Antibody recognition of a Methanothrix deaminase domain

The surface covered by the antibody combined leucines and phenylalanines on short helices with loops bearing both nonpolar and acidic side chains. It belonged to a CMP/dCMP-type deaminase domain-containing protein from Methanothrix. All structures and effects described here were computed, from predicted complexes assessed at their interface, and none was measured.

Target sequence: MATTKEQDRNLRDAAEELFGYSPCLHCRNFIKDVYAEGVHCRAFTDIDIPEEIFFGRNLHKDPYPGDHGIQFDPED

Starting antibody: VH: EVQLVESGGGVVQPGGSLRLSCVASGFPFGYYSMNWVRQAPGKGLEWVAFVTSGEEKKYYAESVRGRFTISRDDSKNTVFLQMDSLRPEDTAIYYCAKYIIFRVLSGVTLTFRHWGQGTLVTVSS VL: QSALTQPASVSGSPGQSITISCTGTSSNILAKSPVSWYRQHPGEAPKAIIFDDSKRLSGISNRFSGSKFGNTASLTISGLQAEDEADYYCAALNPNSPTLFGGGTKVTVL

Numbering runs sequentially along each chain. Antibody residues are marked HC (heavy chain) or LC (light chain), and unmarked residues belong to the target.

1. The first variant combined HC Y59L/R103F with LC L93P. HC Y59 had touched N10, D13, A14 and E17, HC R103 lay against L25 and F30, and LC L93 against F19. It ranked higher and became the working design. In a shifted pose, HC L59 met L18 and LC P93 grazed A14. HC F103 added packing on K32 and V34 and a backbone hydrogen bond with Y35. An aromatic ring probably suited this largely nonpolar patch, although its effect was not isolated.

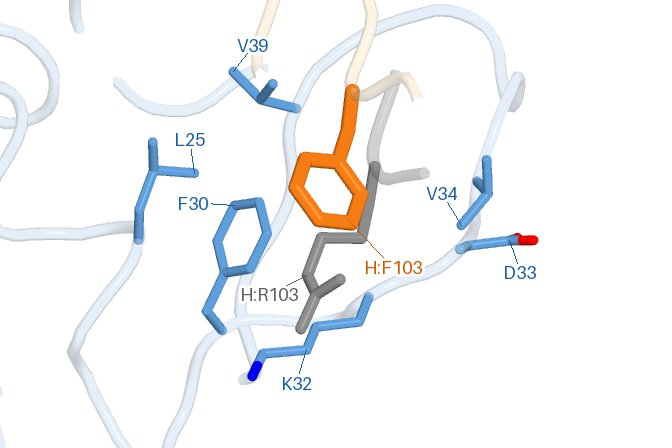
HC R103F near L25, F30 and V34, with the old side chain gray, the new one orange and target residues blue. In every panel, a dashed line is a polar contact in that particular model; a bond that most other predictions lack is treated as absent in the text.

2. HC Y99H/F103R/L110I with LC P93L reversed two of those substitutions and replaced a tyrosine resting on F19; HC L110 had no steady contact. Predicted affinity was lower. HC I110 and LC L93 reached F19, but HC H99 left it, and HC R103 kept only L25 and F30. The lost aromatic packing may have outweighed the gains.

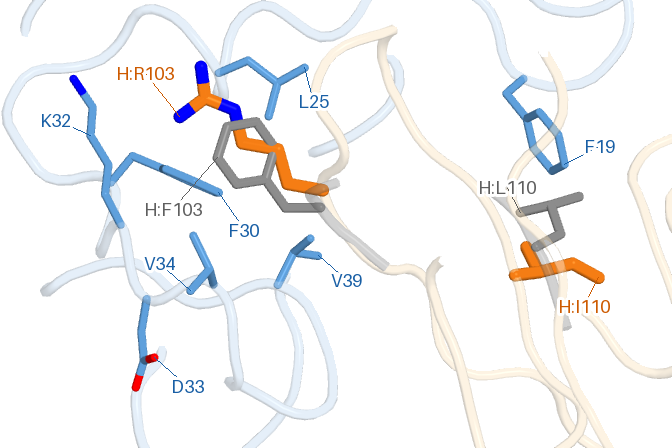
HC F103R/L110I with F19, L25, F30 and V34.

3. HC F102E/F103V with LC P95G altered the phenylalanines covering A36 and E37 and the F30 patch, plus a proline skimming E17 and L18. This was a poorer predicted binder. HC E102 bonded to the G38 backbone, but HC V103 reached only F30 and V34. Valine was probably too short, and glutamate an awkward neighbour for E37.

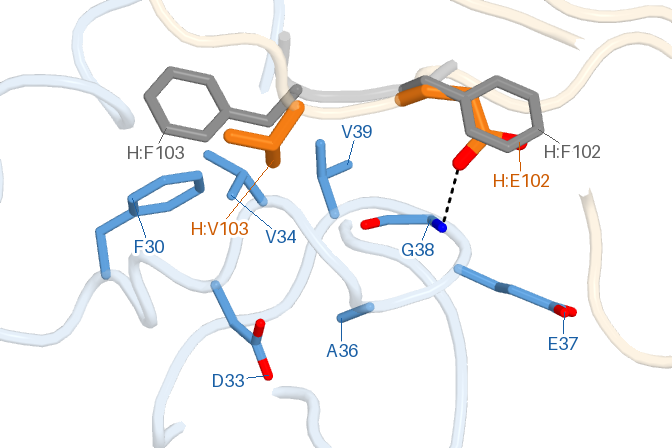
HC F102E/F103V beside F30, V34, E37 and G38.

4. Next came HC Y32F/K57R/F103N with LC K55R. Apart from the ring on the F30 patch, the old residues had contacted D48 and E51 (HC Y32), the L18 backbone (HC K57) and Y35 (LC K55). The variant ranked lower. HC F32 lost a hydrogen bond to the D48 backbone, and HC N103 touched only F30, suggesting that a small polar group covered the patch poorly.

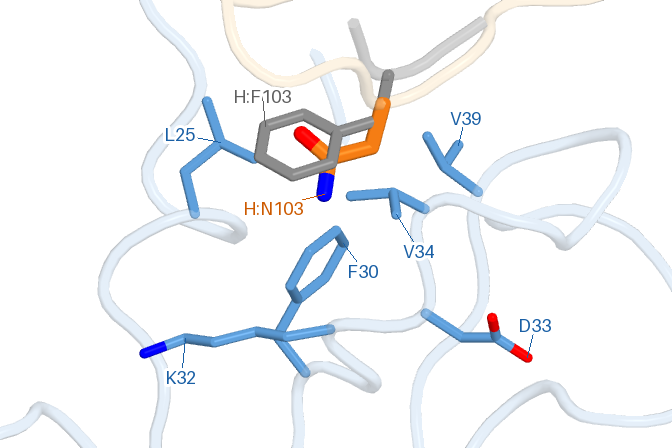
HC F103N facing L25, F30 and V34.

5. HC Y31F was paired with LC A31S. The tyrosine had packed on I47, P50 and Y64 and hydrogen-bonded to the P65 backbone, while the alanine made no steady contact. Predicted affinity was about the same. Phenylalanine retained the packing without the P65 bond, so the hydroxyl appeared dispensable.

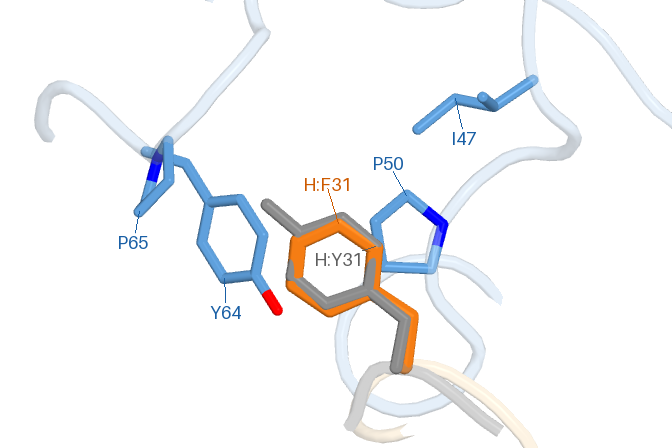
HC Y31F among I47, P50, Y64 and P65.

6. HC Y31G/I101K replaced that same tyrosine and an isoleucine seated against V39, F54 and F55. The pair was predicted to diminish binding greatly. HC G31 kept only backbone bonds. HC K101 formed a salt bridge with D48, but its charge lay among nonpolar residues. The cost of shedding water there, the missing ring, or both could explain the drop.

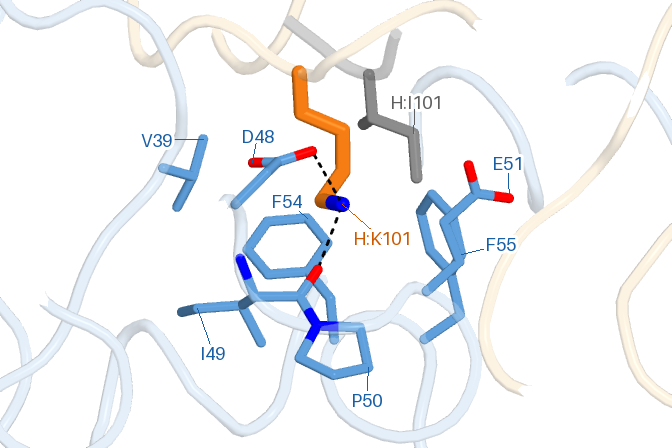
HC I101K with V39, D48, F54 and F55.

7. HC Y31H changed the ring on I47, P50 and Y64 again, alongside LC S33N at a serine that brushed N10 and L11. This better predicted binder became the working design. HC H31 kept P50 and the backbone bond with E51, while LC N33 grazed A14. HC Y32 moved its hydrogen bond from the backbone of D48 to the side chain. The contacts offered no clear explanation for the gain.

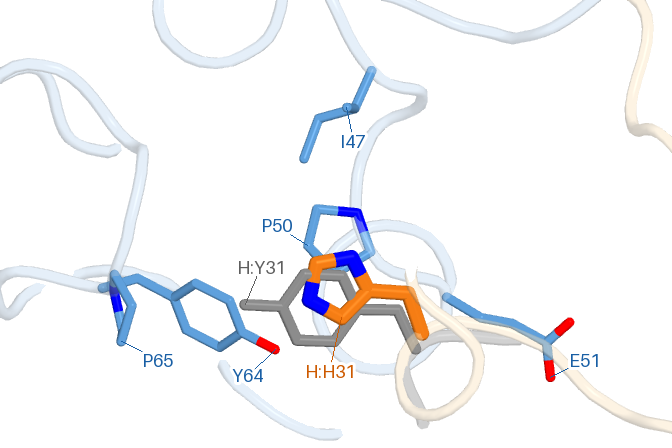
HC Y31H near I47, P50, E51 and Y64.

8. HC K57E/L59Y exchanged a lysine bonded to the L18 backbone and a leucine just reaching L18. The ranking hardly moved. The pose shifted and neither new residue held a steady contact, suggesting that this edge contributed little.

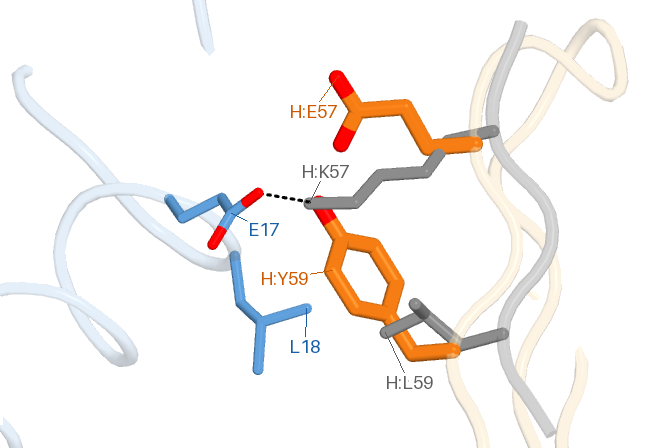
HC K57E/L59Y next to E17 and L18.

9. HC L59F/S106F was combined with LC K55I/L57I. HC L59 and LC L57 had lightly touched L18 and E37 respectively, LC K55 lay on Y35, and HC S106 was free. Predicted binding was essentially unchanged. In a shifted pose, HC F59 packed on N10 and A14 and LC I55 still met Y35. HC F106 found no partner, so its added bulk probably went unused.

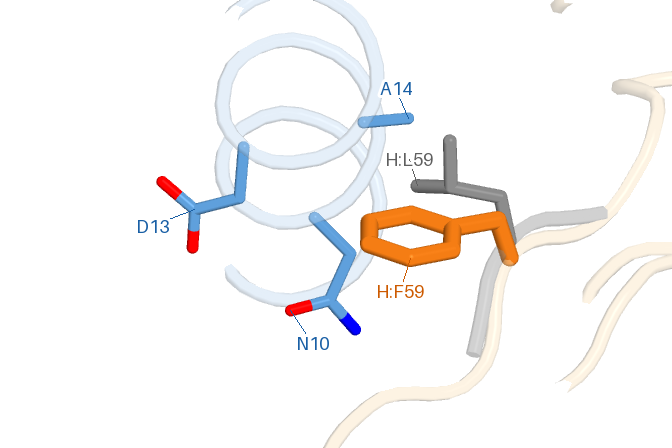
HC L59F near N10, D13 and A14, with the old binder laid onto the new pose.

10. HC F103R/G107E/L110Y with LC N94L replaced the ring on the F30 patch, a free glycine, a leucine on A15 and an asparagine skimming A14 and L18. Predicted affinity was far lower. The pose shifted and HC Y110 reached F19, but HC R103 lost K32, V34 and the Y35 bond. HC V104 and HC L105 also lost contacts, suggesting a wider loosening of CDR-H3.

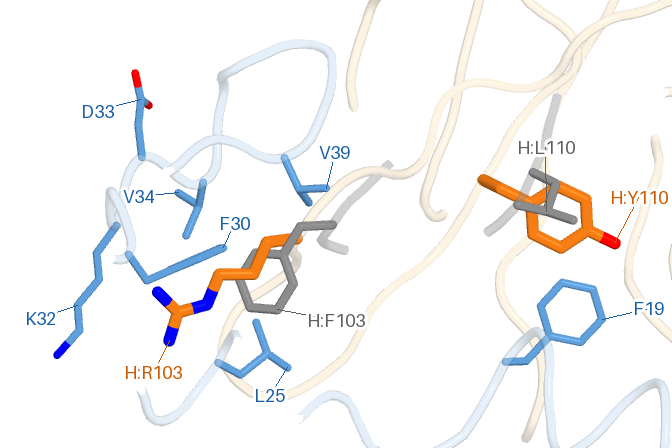
HC F103R/L110Y with F19, L25, F30 and V34.

11. HC L59F/L105H with LC F51W changed residues touching L18 (lightly), V34 and Y35, and Y35 alone, respectively. The variant ranked about level. The pose moved, HC F59 met A14 and E17, and LC W51 stayed on Y35, while HC H105 only grazed V34. Gains and losses may have cancelled.

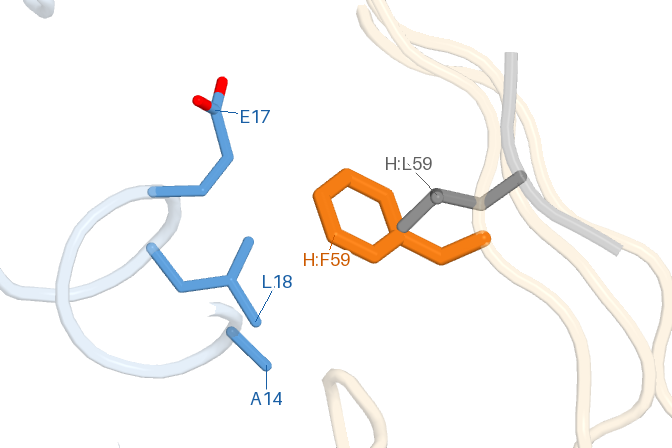
HC L59F beside A14, E17 and L18.

12. HC S53T/V108N came with LC N33I/P93E. HC S53 had hydrogen-bonded to R57, HC V108 packed on E16, L25 and F54, and both LC residues lay by A14. No clear change in affinity was predicted. In a shifted pose, HC T53 kept the R57 bond, presumably through its own hydroxyl, and HC N108 met F54 and F55. Both LC positions lost contact, at little apparent cost.

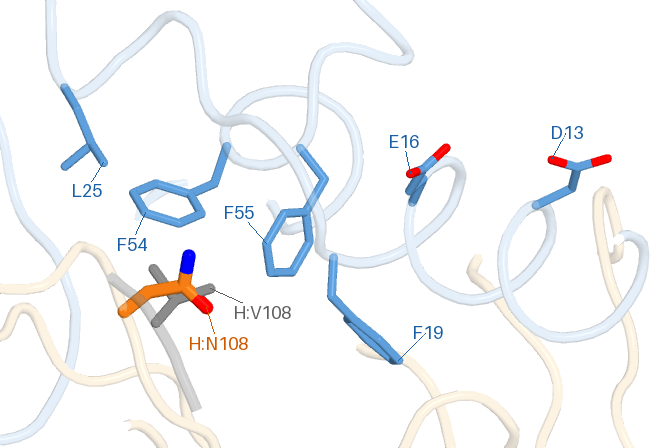
HC V108N near L25, F54 and F55.

13. HC E56D shortened a side chain salt-bridged to R57, and LC N96M replaced one at the fringe of L18. This was a comparable predicted binder. HC D56 preserved the bridge and LC M96 made no steady contact, so either acid seemed able to serve R57.

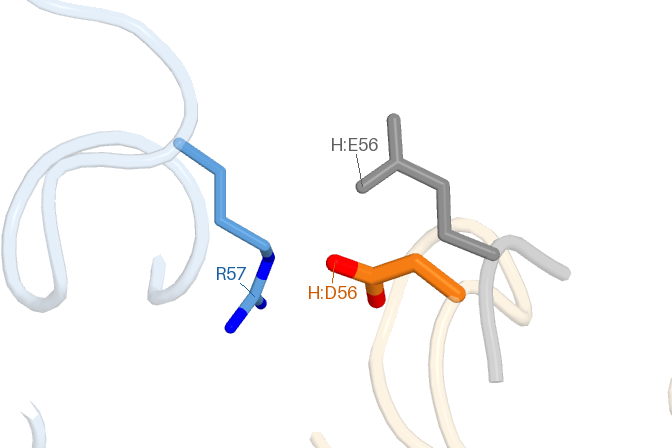
HC E56D opposite R57.

14. HC H31Y/I100T/R113K with LC P93L altered the histidine on P50, two residues against E37 and the proline on A14. The set was expected to reduce affinity. Yet HC Y31 regained I47, Y64 and P65, both E37 contacts persisted, and LC L93 added A15. HC V108 lost L25, but the contacts otherwise left the decline unexplained.

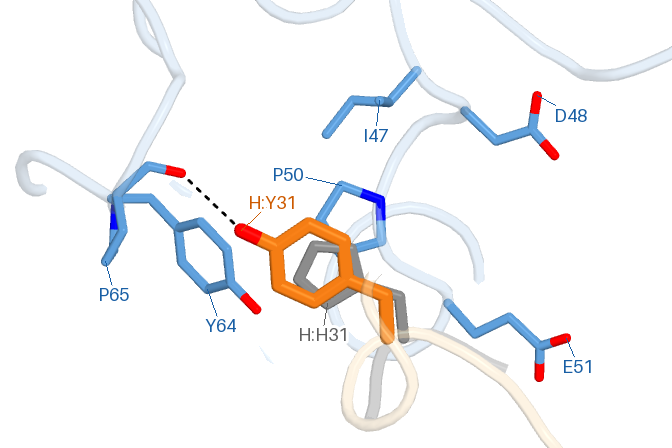
HC H31Y among I47, P50, Y64 and P65.

15. HC Y99W/F102H with LC S97T changed a ring contacting F19 and E51, another on A36 and E37, and a serine grazing L18. Predicted affinity held steady. HC W99 kept both contacts, HC H102 stayed on E37 and bonded to the A36 backbone, and LC T97 still grazed L18. Both HC sites apparently tolerated these alternative rings.

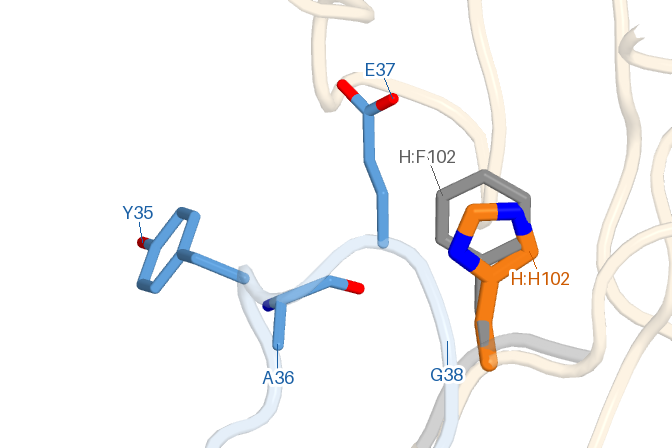
HC F102H alongside Y35, A36, E37 and G38.

16. HC G107E/V108M with LC P93M replaced the free glycine, the valine on E16, L25 and F54, and the proline on A14. It ranked lower. HC E107 formed a salt bridge with R12 and both methionines reached A15 and F19, but HC F103 lost K32 and V34. The longer side chains may have displaced the loop.

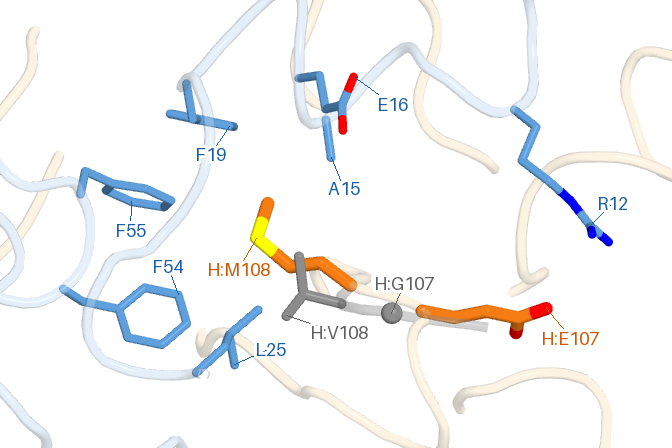
HC G107E/V108M near R12, A15, F19 and F55.

17. HC G54D/R113K was joined by LC P34Y/K55I. HC G54 had no steady contact, HC R113 was salt-bridged to E37, LC P34 brushed D13 and LC K55 lay on Y35. The combination was predicted to boost binding and was kept. HC D54 took over the R57 salt bridge from HC E56, despite lying near acidic E52. HC K113 and LC I55 retained their partners, while LC Y34 had none. The new bridge may have been better placed, though no substitution was tested alone.

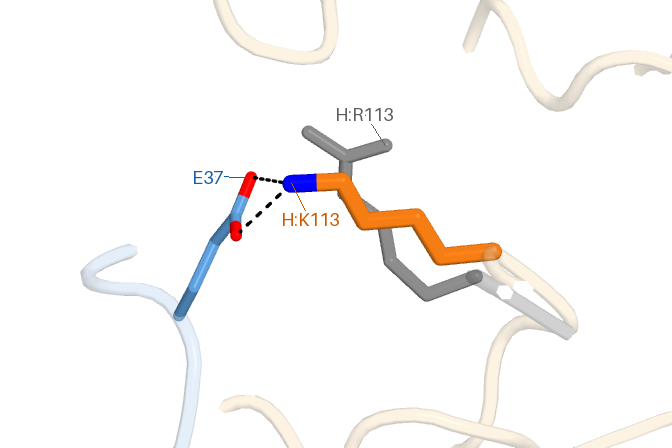
HC R113K facing E37.

Variant 17 was the best design overall and ranked far higher than the start. It carried HC Y31H/G54D/Y59L/R103F/R113K and LC S33N/P34Y/K55I/L93P.

Final antibody: VH: EVQLVESGGGVVQPGGSLRLSCVASGFPFGHYSMNWVRQAPGKGLEWVAFVTSDEEKKLYAESVRGRFTISRDDSKNTVFLQMDSLRPEDTAIYYCAKYIIFFVLSGVTLTFKHWGQGTLVTVSS VL: QSALTQPASVSGSPGQSITISCTGTSSNILAKNYVSWYRQHPGEAPKAIIFDDSIRLSGISNRFSGSKFGNTASLTISGLQAEDEADYYCAAPNPNSPTLFGGGTKVTVL

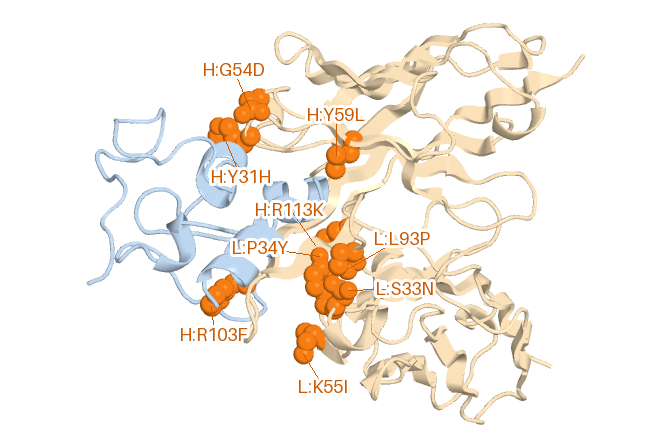
The final complex, with the target pale blue, the antibody pale orange and side chains differing from the start as orange spheres.

The predictions favored an interface built on a nonpolar CDR-H3. Phenylalanine at HC 103 covered L25, F30, K32 and V34, and isoleucine at HC 101 lay against V39, F54 and F55, with both adding backbone hydrogen bonds. Aromatic rings suited HC 99, by F19 and E51, and HC 102, by E37. Around this core, the preferred arrangement was histidine at HC 31 on P50, hydrogen bonds from HC Y32 and HC S33 to D48 and E51, an acid in CDR-H2 for R57, and a base at HC 113 for E37.

The predictions argued against arginine or small side chains at HC 103, and against glycine at HC 31 combined with lysine at HC 101. Every variant that replaced proline at LC 93 with leucine or methionine, or put glutamate at HC 107, also ranked lower, though always with other substitutions present. Extra contacts and salt bridges brought no net predicted gain when the core packing was disturbed.